# Mutating a nanobody against ribosomal protein uS19

The surface this nanobody covers on small ribosomal subunit protein uS19 is a patch of β-strands bordered by loops and short helices. Every structure here is a model, and each verdict on whether a mutation helps, hurts or leaves binding alone comes from computation, not measurement.

Target sequence: MGRSSKKGPYIDPKLKKKIDELNRTGERRVIRTWARDCTIFPEMVGHTIAVHDGRRHVPIYITEQMVGHKLGEFAPTRTYRGHGKDAERTTRRR

Starting nanobody: QVQLQESGGGLVQAGGSLKLSCTASGLTFGSYLLGWFRQIARKKREFVASINGSSGVKNYLDSVKGRFIISRDDAKNTLYLQMNSLKPEDTAVYYCAAIVLDESGGDLTLREYWGQGTQVTVSS

This is the structural model for those sequences.
């Protein structure tokens, strides 16, 4: 049931579970995730999350002002090899 | 051995400006996540600003937006924080940080490097 049916942020359950575990134990570990569409929630603040950008995990230090934004905003993926060939003209076609 | 060294702190009147520098040795800035934090007496260390070395994305604490500017000079391997319109509540020890994600051999390790801090004191 969670939130009401109006639009709201997506919270990745696996990532939330990992964050909750680290907050409980006080351990500091790298959190790897592919959940680029996950909304940054307050319990993440102060953690470093490695978000996959299609090639590698990019570290993001989570700040209070990032809450409400998506993780993927800080690890852009649009450039995977489409950029490497100067795809200026071809990007317009798609 | 990696070392980060801050400089540029000092005593300044409210409304004044300071420019902090952080020079790295043993570590070349690049795609690392770089930032400034501050420690106000009897409070937890507080995020101030960051710049992502790969994307160039900058982020600021709301209370310093429009007053502080983070920047970097790769040729000098130096991170900067230009602090304008300083207020007494900006008084703190300011720390430079570099966060490095090492992907060697498929293992993902987090390395954090911190400077020793530089004192900024803003008098009213």
């Amino acid at each position: 049931m969670g939130r009401s049916s109006k639009k709201g942020p997506y919270i990745d359950p696996k990532l939330k579970k990992k964050i909750d575990e680290l907050n409980r134990t006080g351990e500091r570990r790298v959190i790897r995730t592919w959940a680029r569409d996950c909304t940054i929630f307050p319990e993440m603040v102060g953690h470093t999350i490695a978000v996959h950008d299609g090639r590698r995990h990019v570290p993001i230090y989570i700040t209070e002002q990032m809450v409400g934004h998506k993780l993927g905003e800080f690890a852009p993926t649009r450039t995977y090899r489409g950029h490497g060939k100067d795809a200026e003209r071809t990007t317009r076609r798609r | 051995q990696v070392q980060l060294q801050e400089s540029g702190g000092g005593l300044v009147q409210a409304g004044g400006s300071l420019k902090l520098s952080c020079t790295a040795s043993g570590l070349t800035f690049g795609s690392y996540l770089l930032g400034w934090f501050r420690q106000i007496a009897r409070k937890k260390r507080e995020f101030v600003a960051s710049i992502n070395g790969s994307s160039g994305v900058k982020n600021y604490l709301d209370s310093v937006k429009g007053r502080f500017i983070i920047s970097r000079d790769d040729a000098k391997n130096t991170l900067y924080l230009q602090m304008n319109s300083l207020k007494p509540e900006d008084t703190a020890v300011y720390y430079c940080a570099a966060i490095v994600l090492d992907e060697s051999g498929g293992d993902l390790t987090l390395r954090e490097y911190w400077g020793q801090g530089t004192q900024v004191t803003v008098s009213s």

Residues are numbered sequentially along each chain, not by an antibody scheme. Mutations are always in the nanobody, and each step is compared with the parent sequence, the best design up to that point.

Step 1. With I99M and E103L in CDR3, the modelled interface deteriorates. One mutation swaps a branched side chain for a flexible one, and the other removes a charge. Neither the starting nanobody nor this variant docks reliably, so there are no contacts to explain the result.

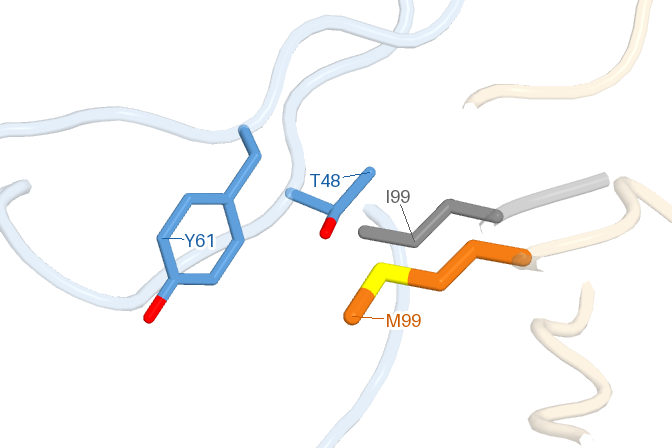
I99M beside target T48 and Y61, with the old side chain gray, the new one orange and target residues blue. Here and below, any dashes link polar atoms that lie close in one sampled model; only those that persist from model to model count as bonds in the text.

Step 2. V57L and N59G, both in CDR2, make the modelled interface worse. The first lengthens a hydrophobic side chain and the second removes a polar one. The placement remains uncertain, and the starting sequence stays the parent.

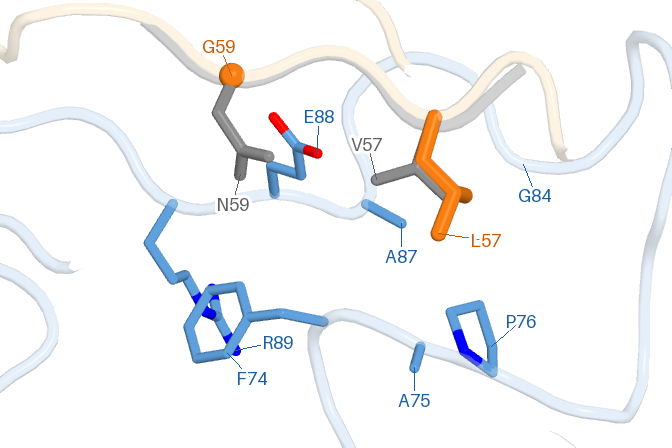
V57L and N59G near target F74, A75 and P76, with the old binder laid onto the new pose.

Step 3. Pairing N52T in CDR2 with L108Y in CDR3 sets the modelled interface back. An amide becomes a shorter, branched alcohol and a leucine becomes aromatic, but without a trustworthy pose neither can be tied to the decline.

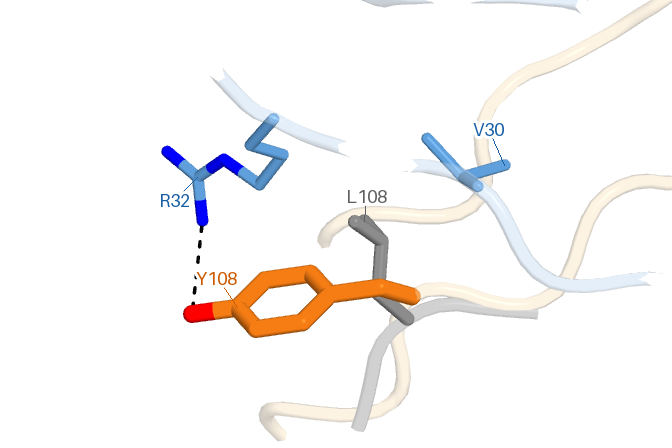
L108Y near target V30 and R32, with the old binder laid onto the new pose.

Step 4. S55N in CDR2 comes with D107E in CDR3, and the modelled interface improves. The nanobody now takes a definite position, with N55 brushing target V58, F74, A75 and P76, while E107 makes no lasting contact. The longer polar side chain at 55 may help seat CDR2, though such light contacts cannot separate the two mutations. Both enter the parent sequence.

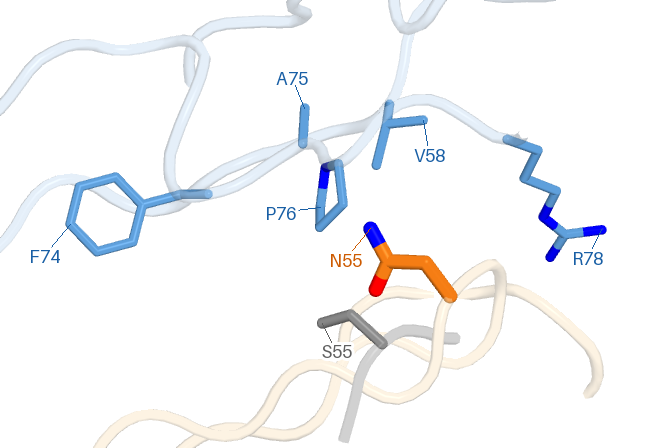
S55N among target V58, F74, A75, P76 and R78.

Step 5. After N52L in CDR2 and E112Y in CDR3, the modelled interface deteriorates sharply. In the parent, N52 hydrogen-bonds to the backbone of target P59, and E112 forms a salt bridge with target R28. A leucine side chain cannot hydrogen-bond and tyrosine lacks the charge, so losing either link could explain why the variant has no dependable pose.

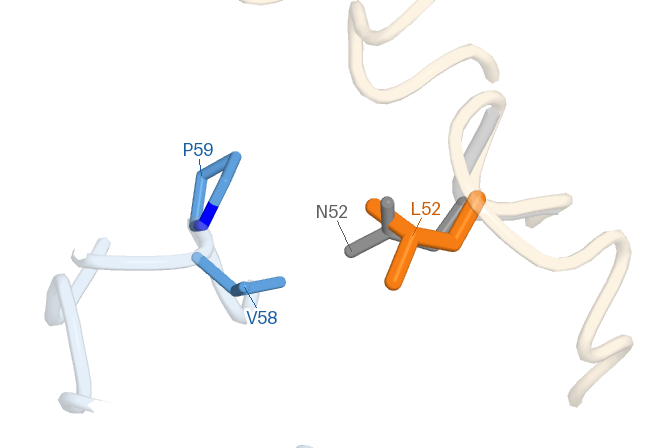
N52L near target V58 and P59, with the variant laid onto the earlier design's pose.

Step 6. L33I in CDR1 and L108E in CDR3 leave the modelled interface poorer. L33 lies against target P59, I60 and Y61, whereas isoleucine, which branches closer to the backbone, misses Y61. E108 keeps the leucine's contacts with target V30 and R32 and adds a salt bridge to R32, and the nanobody's L110 picks up target R28. These gains may not make up for losing the aromatic contact.

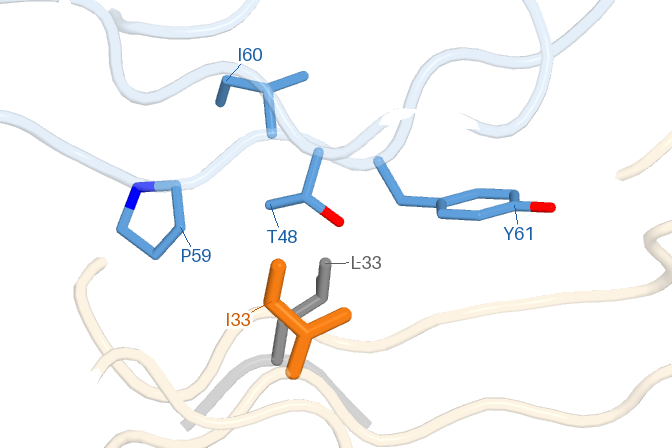
L33I beside target T48, P59, I60 and Y61.

Step 7. When L33Q in CDR1 joins V57S in CDR2, the modelled interface suffers badly. The parent rests L33 on target P59, I60 and Y61, and V57 on target P76. With both side chains made polar, no clear pose survives, suggesting that at least one of these patches needs a hydrophobic partner.

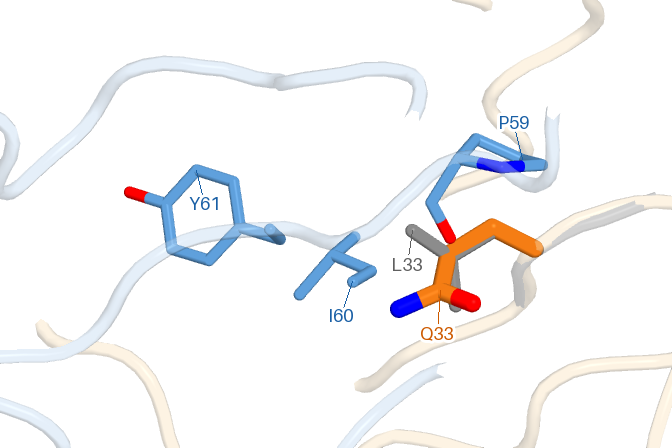
L33Q near target P59, I60 and Y61, with the variant laid onto the earlier design's pose.

Step 8. The mutations are N59L in CDR2 and E112I in CDR3, and the modelled interface deteriorates. Leucine retains the asparagine's contact with target M66 and also reaches target F74. I112, however, has no persistent partner, and the salt bridge to target R28 is gone. That loss is a plausible cause, although the leucine may carry its own cost.

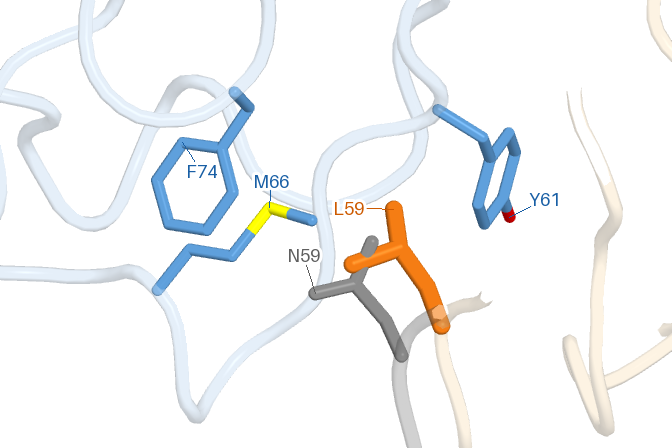
N59L beside target Y61, M66 and F74.

Step 9. With L33W in CDR1 and I99L in CDR3, the modelled interface improves greatly. Tryptophan gives up target I60 but keeps target P59 and Y61, whose rings suit a broad aromatic face. L99 grazes target P59 as well as the T48 and Y61 that isoleucine touched, and the nanobody's L101 gains target A50 and V58. The hydrophobic center probably fits together better, though the credit cannot be divided. Both mutations are carried forward.

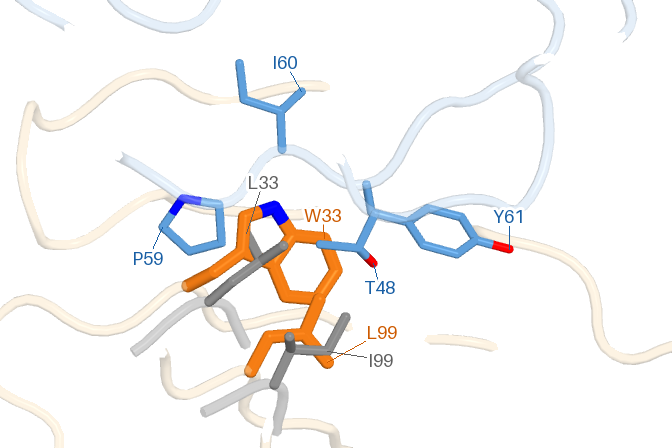
L33W and I99L beside target T48, P59, I60 and Y61.

Step 10. L101E and T109P, both in CDR3, bring a steep decline in the modelled interface. L101 has been nestled among target V30, A50, H57, V58 and P59, while T109 only skims target V30. The variant no longer settles into a reliable pose. A carboxylate is probably costly in that largely nonpolar site, and proline may also distort the loop.

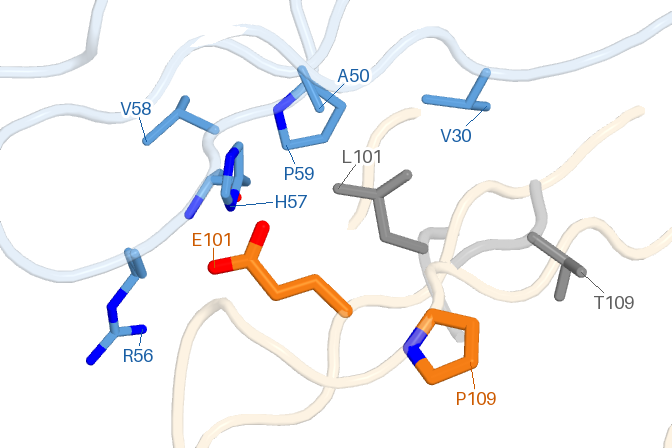
L101E and T109P with target V30, A50, R56, H57, V58 and P59.

Step 11. CDR3 takes L101Y and L108F, and the modelled interface deteriorates severely. Of the leucine's five target partners, Y101 keeps only V30, adding a hydrogen bond to target R32. F108 holds target R32 but loses V30. The nanobody shifts, so that its S54 backbone hydrogen-bonds to target R56 and its framework F47 leaves target Y61. One or both rings seem too bulky for the original fit.

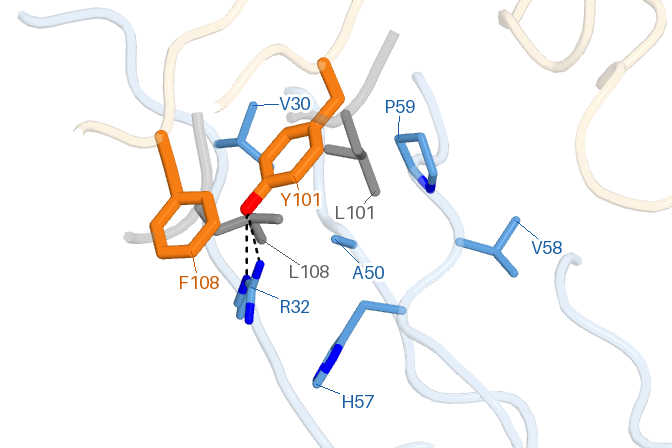
L101Y and L108F with target V30, R32, A50, H57, V58 and P59.

Step 12. Under S54V and V57I in CDR2, the modelled interface improves. Valine sits firmly against target V58, which serine only brushed, and isoleucine adds target F74 to the existing contact with target P76. The nanobody's N55 gains a hydrogen bond to the backbone of target F74, although L101 lets go of target V58. A little extra nonpolar bulk appears to close CDR2 onto the surface, and this variant becomes the parent sequence.

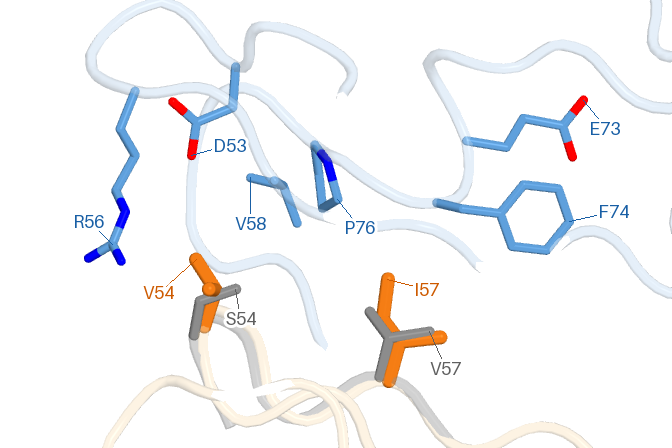
V57I and S54V with target D53, R56, V58, E73, F74 and P76.

Step 13. G30D in CDR1 and K58I in CDR2 cause the modelled interface to deteriorate. Neither position consistently touches the target, before or after. Elsewhere the nanobody's L101 regains target V58, but its N59 loses target M66 and its L99 loses target Y61. The effect looks indirect, perhaps a change in how the loops sit.

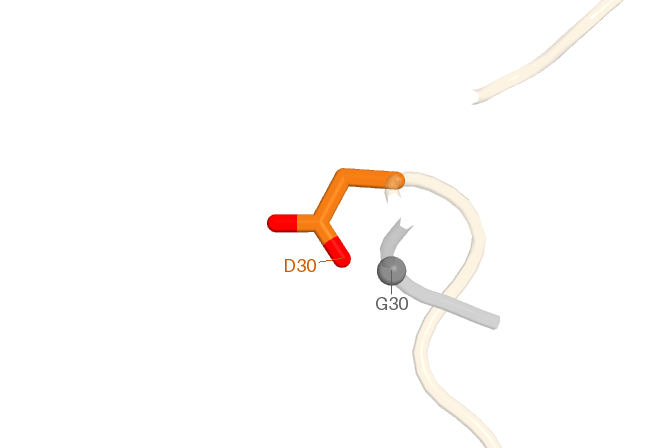
G30D, with no target residue close enough to be drawn.

Step 14. Combining G30D in CDR1 with R111S in CDR3 worsens the modelled interface. Both positions lack stable contacts in parent and variant alike, and the only gain is a hydrogen bond from the nanobody's G106 backbone to target R32. The contacts do not explain the decline.

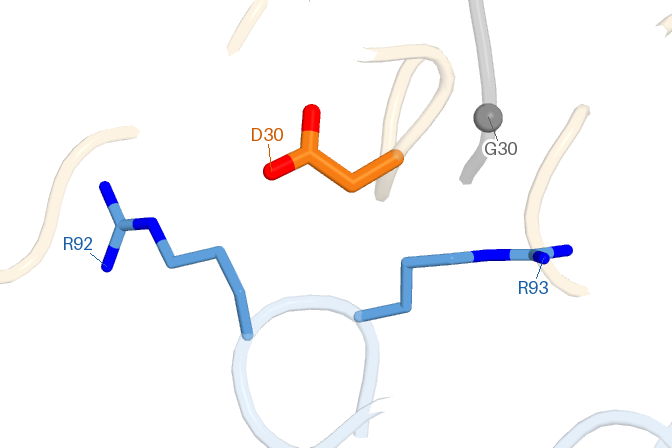
G30D with target R92 and R93, the old binder laid onto the new pose.

Step 15. N52P in CDR2 and T109S in CDR3 make the modelled interface much worse. S109 skims target V30 just as threonine did, but proline loses the hydrogen bond to the backbone of target P59. Its CDR2 neighbors come away too: V54 from target V58, and both N55 and I57 from target F74. L101 regains target V58, but the pattern suggests that N52 holds CDR2 in place.

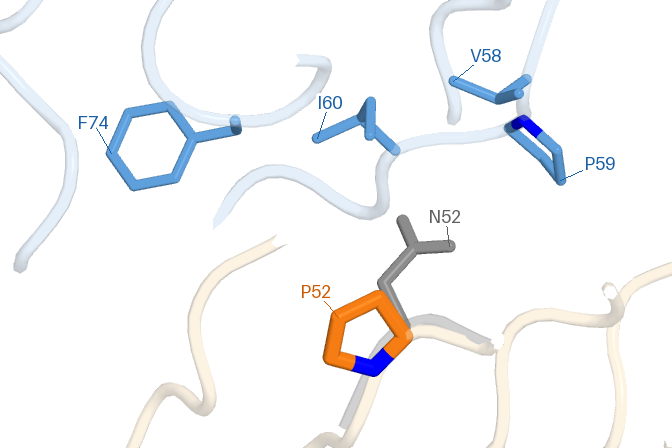
N52P near target V58, P59, I60 and F74.

Step 16. With S31W in CDR1 and R111S in CDR3, the modelled interface deteriorates markedly. Tryptophan, like the serine it replaces, makes only glancing contact with target R56, and position 111 has no regular partner either way. The contacts offer no explanation. R111S has now appeared in two declines, so the arginine may matter indirectly, but it is never mutated alone.

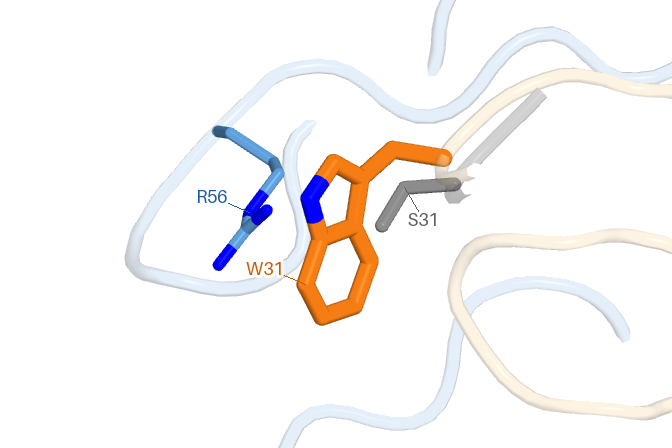
S31W beside target R56.

Step 17. F29N and G30D in CDR1 leave the modelled interface essentially unchanged. Position 29 stays out of steady contact, while D30, unlike glycine, forms a salt bridge with target R56. The nanobody's S31 also hydrogen-bonds to that arginine, and its W33 gains packing against target P59. These additions bring no net predicted benefit, so the parent sequence stands.

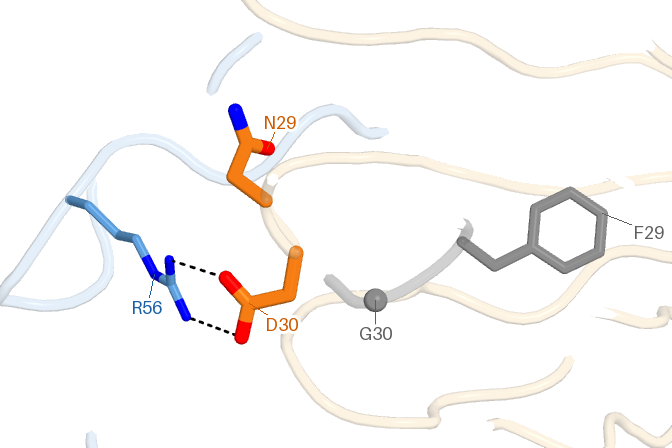
G30D and F29N with target R56.

The best design overall is the one from step 12, carrying L33W, S54V, S55N, V57I, I99L and D107E. Its interface is confidently modelled, and it is predicted to bind far better than the starting nanobody.

Final nanobody: QVQLQESGGGLVQAGGSLKLSCTASGLTFGSYWLGWFRQIARKKREFVASINGVNGIKNYLDSVKGRFIISRDDAKNTLYLQMNSLKPEDTAVYYCAALVLDESGGELTLREYWGQGTQVTVSS

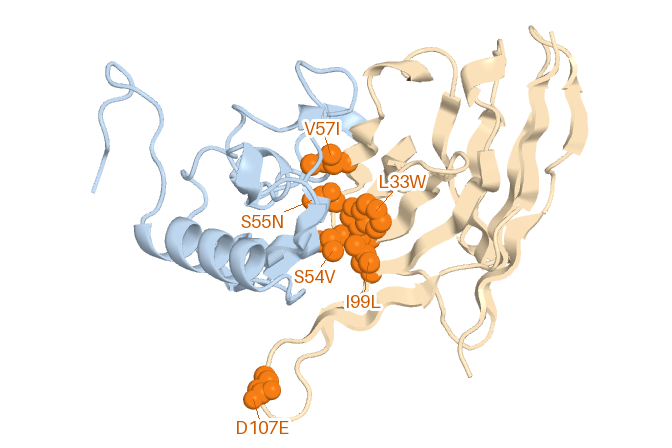
The final complex, with the target pale blue, the binder pale orange and the side chains that differ from the start shown as orange spheres.

What the predictions favor on uS19 is close hydrophobic cover of its strands. Target Y61 is the hub, met by the nanobody's W33, L99 and framework F37 and F47, and position 33 does best with a large aromatic. CDR3 suits leucines: L101 against target A50, H57 and P59, L108 against target V30 and R32, and L110 against target V30 and T48.

In CDR2, the models favor β-branched hydrophobic residues, with V54 on target V58 and I57 on target F74 and P76. The asparagines N52 and N55 hydrogen-bond to the backbone of target P59 and F74, respectively. At the rim, the nanobody's N59 meets target M66 and its D62 meets target Q65. E112 seems worth keeping, although its salt bridge to target R28 is not among the final model's firm contacts.

The predictions argue against polar side chains at nanobody positions 33 and 57, charge or aromatic bulk at 101 and 108, and replacing N52. New salt bridges to target R32 or R56 come with no overall gain. Because every step changes two residues, these preferences are inferences from paired mutations.